The target was N(4)-acetylcytidine amidohydrolase.

Target sequence: MLTKITFFERFEQDILSGAKTITLRNEAESHVFAGQILPVSTFEADRWFCDIKVIEVVPVLFSALTEQHAAQENMTLPELRRVIQEIYPGLEQLFQIHFCVVNTRAHPIN

Starting minibinder sequence: QSLEELREELIRRIKRELARAFERGRPRSEVQRIFEELKRQAQREFRERRALGIRRVGEEDEDLGSLEFEDFLPFV

In silico complex, binder last:
Amino acid sequence: MLTKITFFERFEQDILSGAKTITLRNEAESHVFAGQILPVSTFEADRWFCDIKVIEVVPVLFSALTEQHAAQENMTLPELRRVIQEIYPGLEQLFQIHFCVVNTRAHPIN
Amino acid sequence: QSLEELREELIRRIKRELARAFERGRPRSEVQRIFEELKRQAQREFRERRALGIRRVGEEDEDLGSLEFEDFLPFV
């Protein structure tokens, strides 16, 4: 099971604003479950910026991506396809992780 | 700075540069070449710092040689 999730820094504001509500992952990065609370960090700096709650995990084929997936990713469908193919050329089996932000304030005890 | 902290810092530098390259839409083959160059530079810096320190018995293989390009491909 994953104990954290990371995103590019450029997606941080989309996530915090609610414009991005899904992430599409390969099988290795899909081991989360509905109701799970996960810390979210930037990929570049490994900097925590929120906690999310996993709503559901749904398998989805690359060839079956829709405008709704793209809207939930806050991009156009051609953009979404292009980015996925740039990262993993030829990957067909994806996993949609649907989430919501549940905490944006770090609570360190010094 | 400990060797573990240096390793983490070098990995962060690589991640930041790769993220920038992906954002610019560079072809995957070019990003991979950038990764290999960054890895070589990071290995050189790590090796130089390690040469100034003492390695303990049983503290092994935390260098950068095992890093693979595929480990630096976060998803959307």

All structures and binding outcomes here were computed, and none was measured in an assay.

## Variant 1: Arg28 and Pro74

The p.Arg28Tyr and p.Pro74Leu variant, modelled with the target, was seemingly a weaker binder than the starting design. Arg28, in binder helix 2, had hydrogen-bonded to the backbone of target Ile87 and rested against target Pro89, while the binder's loop residue Pro74 lay on target Phe8. The variant could not be placed reliably, and neither substitution could be singled out.

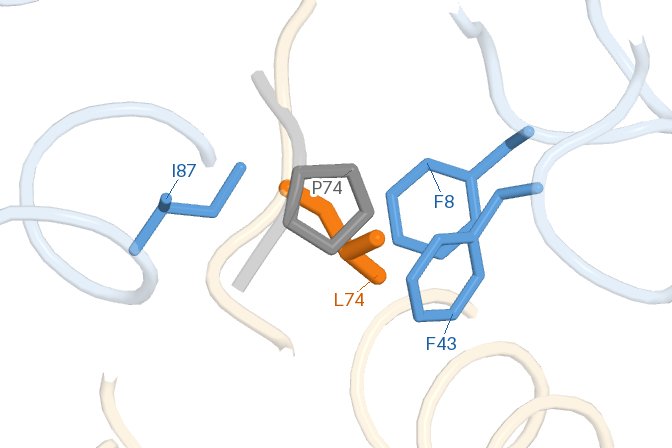
The p.Pro74Leu site, with the old side chain gray, the new one orange, and target Phe8, Phe43 and Ile87 blue. Only one of the repeated predictions is pictured each time, with dashes for its possible hydrogen bonds; the text counts only contacts that most of the models share.

## Variant 2: Lys15 and Glu23

When p.Lys15Ile and p.Glu23Tyr were modelled, the complex was destabilized. In binder helix 1, Lys15 had lain against target Phe43 and Glu44, and Glu23 against target Arg10. Each substitution removed a charge beside an opposite one, a possible cost, though no dependable structure emerged to show it.

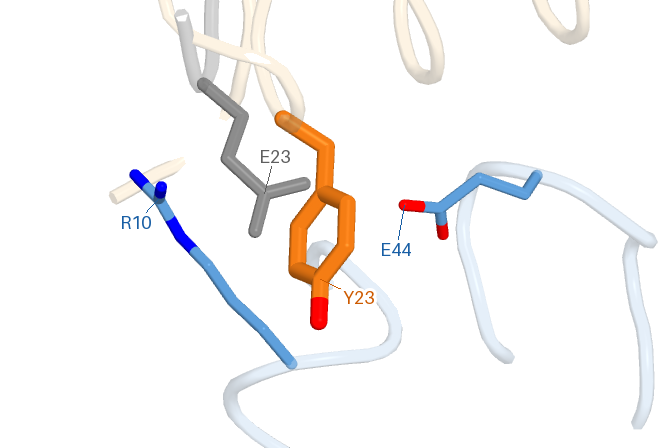
The p.Glu23Tyr site beside target Arg10 and Glu44.

## Variant 3: Phe22 and Glu23

According to the prediction, the p.Phe22Arg and p.Glu23Asp variant bound worse than the starting design. A charge replaced the ring that met target Phe8, and the acid beside target Arg10 was shortened. Either could have loosened helix 1, but the binding mode was uncertain.

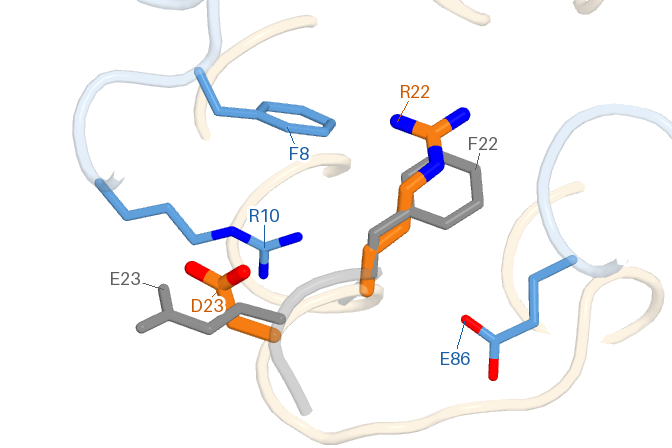
The p.Phe22Arg and p.Glu23Asp variant laid onto the earlier pose, with target Phe8, Arg10 and Glu86.

## Variant 4: Phe72 and Phe75

One would have expected the p.Phe72Gln and p.Phe75His variant to bind about as tightly as the starting design, which was retained. Either residue at loop position 72 only grazed target Phe43. Binder His75 kept the packing against target Arg25 and Glu29 and added a hydrogen bond to that arginine, without evident net benefit.

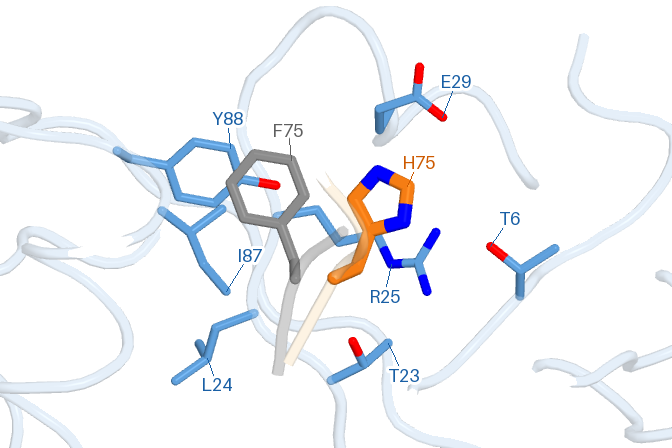
The p.Phe75His site among target Thr23, Arg25, Glu29 and Tyr88.

## Variant 5: Arg12

Modelled with the target, the p.Arg12Asn variant was seemingly a weaker binder than the starting design. Binder Arg12 had rested on target Ala45, and the variant had no trustworthy placement. Asparagine is shorter and less suited to helices, so lost reach or a less stable helix 1 may have been responsible.

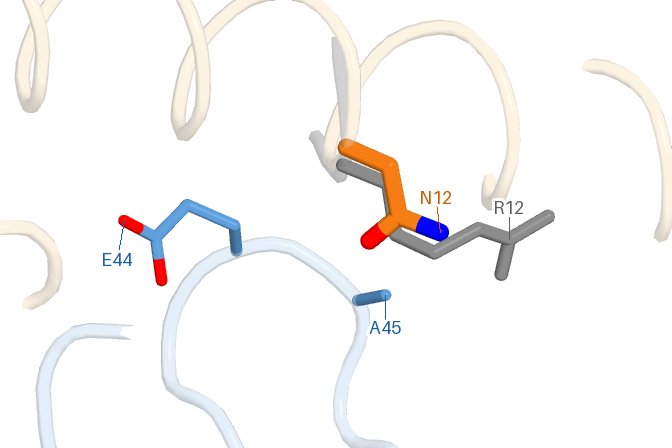
The p.Arg12Asn site beside target Glu44 and Ala45.

## Variant 6: Glu23 and Phe75

When p.Glu23Trp and p.Phe75His were modelled, the complex was greatly stabilized, and both were carried forward. Where binder Glu23 had met only target Arg10, Trp23 spread across target Phe8, Arg10, Phe11 and Val83, a largely hydrophobic patch suited to a broad indole ring. Binder Phe22 also gained target Val83, Glu86 and Ile87.

Binder His75 stayed against target Arg25 and Glu29 and hydrogen-bonded to target Tyr88. Histidine had brought no evident gain in variant 4, which hinted at a larger role for tryptophan, but neither was tried alone.

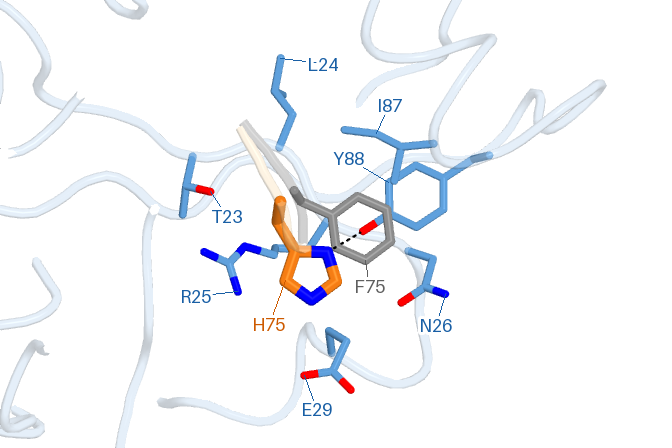
The p.Phe75His site among target Arg25, Asn26, Glu29 and Tyr88.

## Variant 7: Lys15 and Val76

The p.Lys15Tyr and p.Val76Ile variant was predicted to bind far worse than the best design so far. Binder Tyr15 lost lysine's contact with target Glu44 and its hydrogen bond to the target Phe43 backbone. The salt bridge from binder Arg16 to target Glu9 also disappeared. At the binder's C-terminus, Ile76 additionally reached target Phe8, Ile84 and Ile87, so wider hydrophobic contact did not ensure a better design.

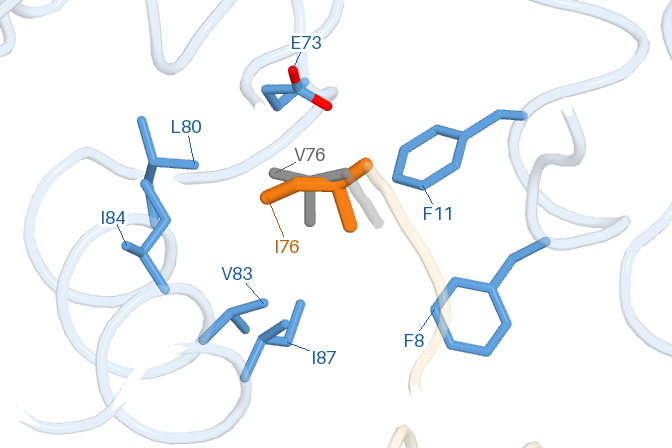
The p.Val76Ile site among target Phe8, Phe11, Val83, Ile84 and Ile87.

## Variant 8: Lys15

One would have expected p.Lys15Arg to bind about as tightly as the best design so far, and it was not kept. Arginine lost the hydrogen bond to the target Phe43 backbone but still lay against target Phe43 and Glu44. A long, positive side chain apparently sufficed.

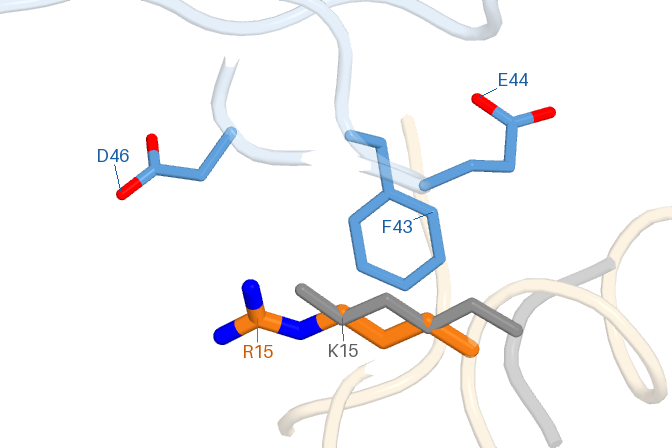
The p.Lys15Arg site beside target Phe43, Glu44 and Asp46.

## Variant 9: Pro74

The p.Pro74Gly variant, modelled with the target, was seemingly a stronger binder and became the best design so far. Proline's packing against target Phe8 and Phe43 gave way to a hydrogen bond from the glycine backbone to target Arg25. Binder Leu73 reached target Ile87, and binder His75 left target Arg25 to hydrogen-bond with target Thr6. Glycine's flexibility probably let the loop settle differently.

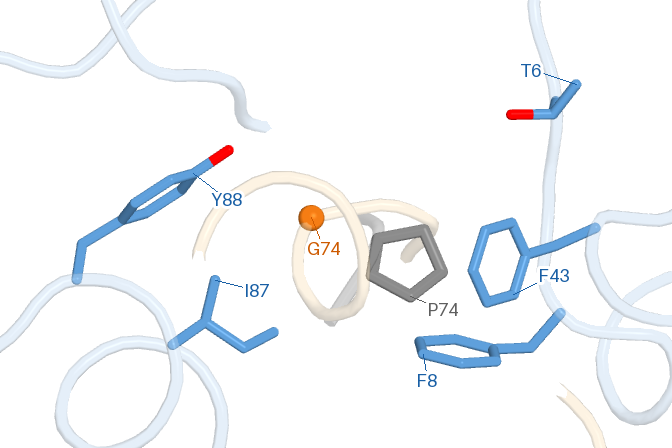
The p.Pro74Gly site among target Thr6, Phe8, Phe43 and Ile87.

## Variant 10: Arg12 and Leu73

When p.Arg12Pro and p.Leu73Arg were modelled, the complex was destabilized. Binder Arg73 formed a salt bridge with target Glu29, but binder His75 lost target Thr6. Position 12 only skimmed the target before and after, though proline may have distorted helix 1. The two effects could not be separated.

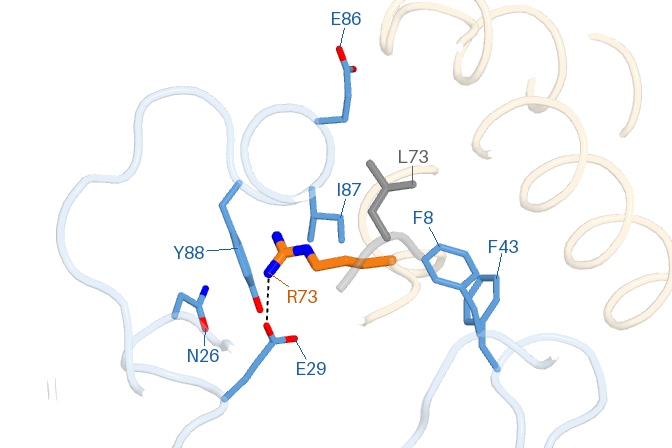
The p.Leu73Arg site among target Glu29, Ile87 and Tyr88.

## Variant 11: Trp23 and His75

According to the prediction, the p.Trp23Phe and p.His75Tyr variant bound worse than the best design so far. Binder Phe23 met the same residues as tryptophan, with a smaller ring. Binder Tyr75 kept histidine's backbone hydrogen bond with target Phe8 but lost the hydrogen bond to target Thr6. Less buried surface or the missing bond could have mattered.

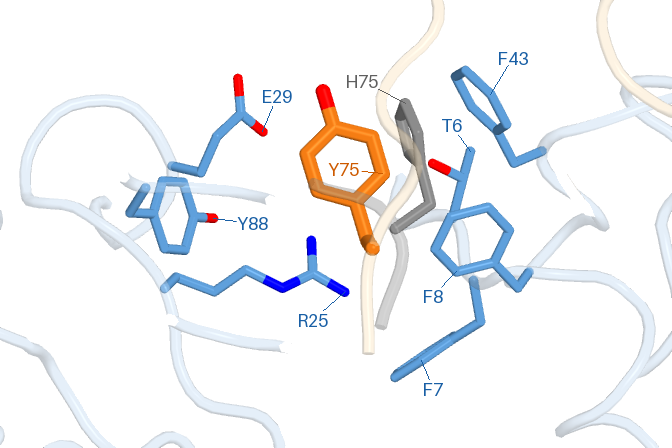
The p.His75Tyr site among target Thr6, Phe8, Arg25, Glu29 and Phe43.

## Variant 12: Trp23 and His75

One would have expected the p.Trp23Asp and p.His75Phe variant to bind far more weakly than the best design so far. No reliable arrangement was found. Aspartate presumably suited the hydrophobic patch around target Phe11 and Val83 poorly, and phenylalanine's ring could not replace histidine's hydrogen bond to target Thr6.

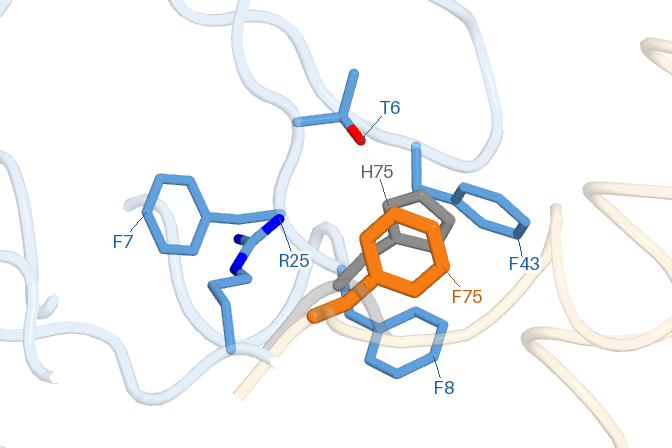
The p.His75Phe site among target Thr6, Phe7, Phe8 and Phe43.

## Variant 13: Ala19 and Val31

Modelled with the target, the p.Ala19Ser and p.Val31Leu variant seemed a stronger binder, and both substitutions were carried forward. Binder Ser19 kept alanine's packing against target Phe8 and Glu44 and added a hydrogen bond to that glutamate, a natural partner for a small hydroxyl. In helix 2, Leu31 brushed target Glu86, where valine had made no steady contact. Binder Trp23 also gained target Met75. Neither substitution's share was isolated.

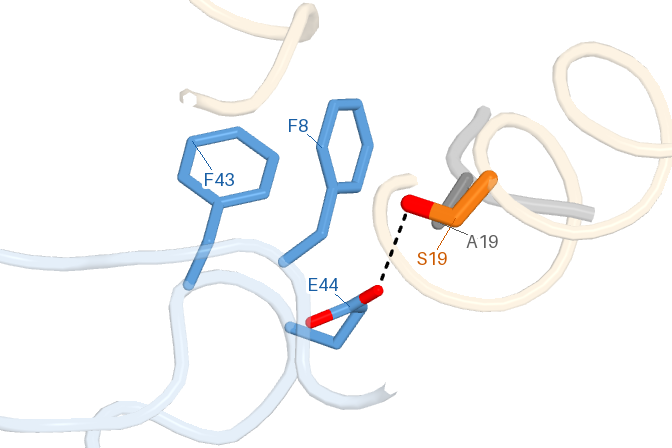
The p.Ala19Ser site beside target Phe8, Phe43 and Glu44.

## Variant 14: Arg47 and Gly65

When p.Arg47Leu and p.Gly65Ala were modelled, the complex was about as stable as before, and neither was kept. These helix 2 and loop positions had no lasting target contact either way. Binder His75 lost its hydrogen bond to target Thr6, suggesting that this bond was not essential.

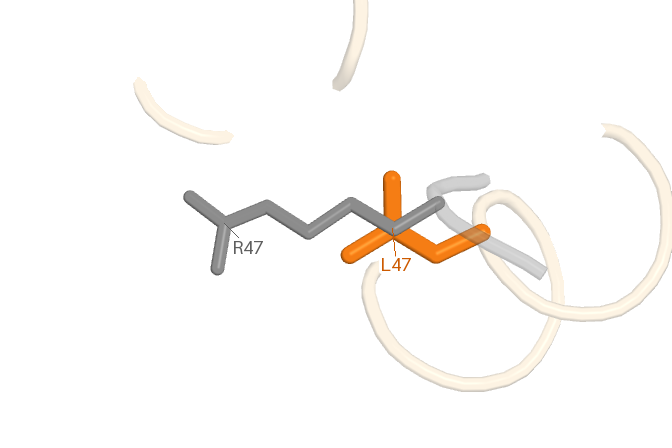
The p.Arg47Leu site, with no target residue close enough to draw.

## Variant 15: Lys15 and Asp61

The p.Lys15Arg and p.Asp61Val variant was predicted to bind much like the best design so far, and was set aside. Binder Arg15 preserved the contacts with target Phe43 and Glu44, while loop position 61 did not steadily engage the target with either residue.

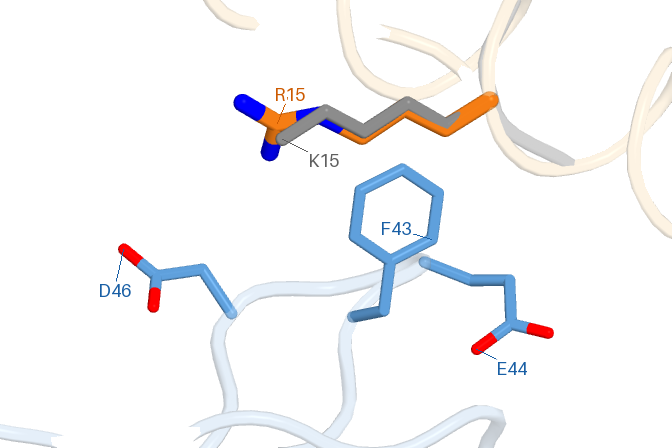
The p.Lys15Arg site with target Phe43, Glu44 and Asp46.

## Variant 16: Gly74

One would have expected p.Gly74Asn to bind more weakly than the best design so far. Binder Gly74 by now hardly touched the target, whereas asparagine lay against target Ile87 and Tyr88 and hydrogen-bonded to the latter. However, binder His75 lost packing with target Arg25, and binder Val76 with target Glu73. As with proline, a side chain here may have hindered its neighbours' placement.

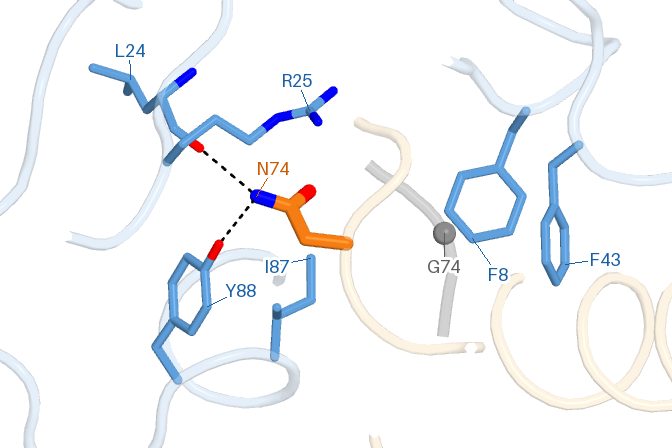
The p.Gly74Asn site among target Phe8, Arg25, Ile87 and Tyr88.

## Variant 17: Lys15 and Arg50

The p.Lys15Arg and p.Arg50Glu variant, modelled with the target, seemed no different as a binder and was not adopted. Arginine again stood in for lysine against target Phe43 and Glu44, and the charge reversal in helix 2 lay outside the interface.

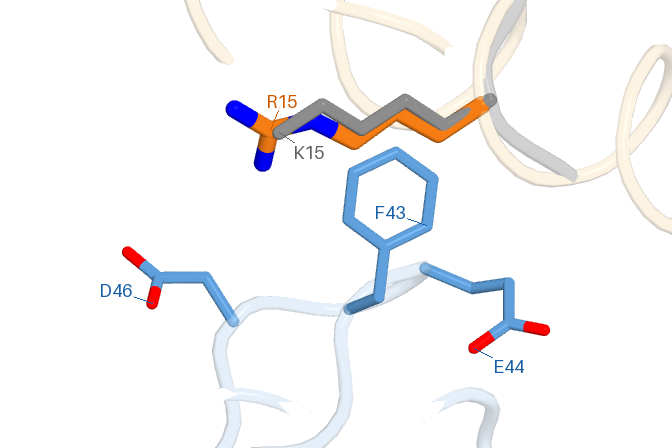
The p.Lys15Arg site near target Phe43, Glu44 and Asp46.

## Variant 18: Ile34

When p.Ile34Leu was modelled, the complex was essentially unaffected, and the best design so far stood. Neither of these similar side chains made sustained target contact from helix 2.

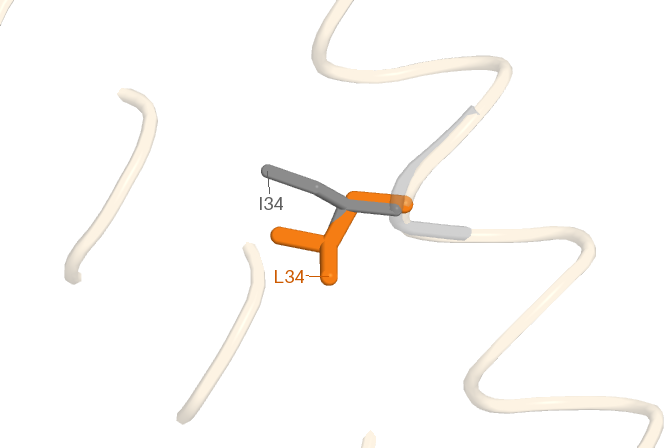
The p.Ile34Leu site, with no target residue near enough to show.

## What the predictions favored

The best design overall carried p.Ala19Ser, p.Glu23Trp, p.Val31Leu, p.Pro74Gly and p.Phe75His, and was predicted to bind far better than the start, with a confidently modelled interface.

Final sequence: QSLEELREELIRRIKRELSRAFWRGRPRSELQRIFEELKRQAQREFRERRALGIRRVGEEDEDLGSLEFEDFLGHV

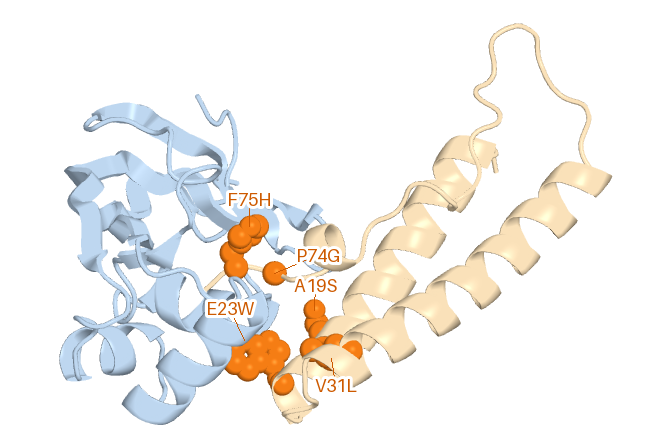
The final complex, with the target pale blue, the binder pale orange and the substituted side chains as orange spheres.

On binder helix 1, the predictions favored large aromatics: Phe22 against target Phe8, Val83, Glu86 and Ile87, and Trp23 across target Phe8, Arg10, Phe11, Met75 and Val83. Beside them they favored a small hydrogen-bond donor at 19 facing target Glu44, introduced together with Leu31. Long, positive side chains completed this face: Arg12 on target Ala45, lysine or arginine at 15 by target Phe43 and Glu44, Arg16 paired with target Glu9, and helix 2's Arg28 by target Glu86 and Pro89.

In the binder's terminal loop, they favored glycine at 74, histidine at 75 bonding to target Thr6 and the target Phe8 backbone, and valine at 76 against target Phe11 and Glu73, its backbone bonded to target Lys20.

The clearest things to avoid were asparagine at binder position 12 and proline or asparagine at 74. Paired substitutions also cautioned against proline at 12, uncharged residues at 15, charge at 22, smaller or acidic residues at 23, and extra bulk at 76. Substitutions away from the interface offered no predicted gain.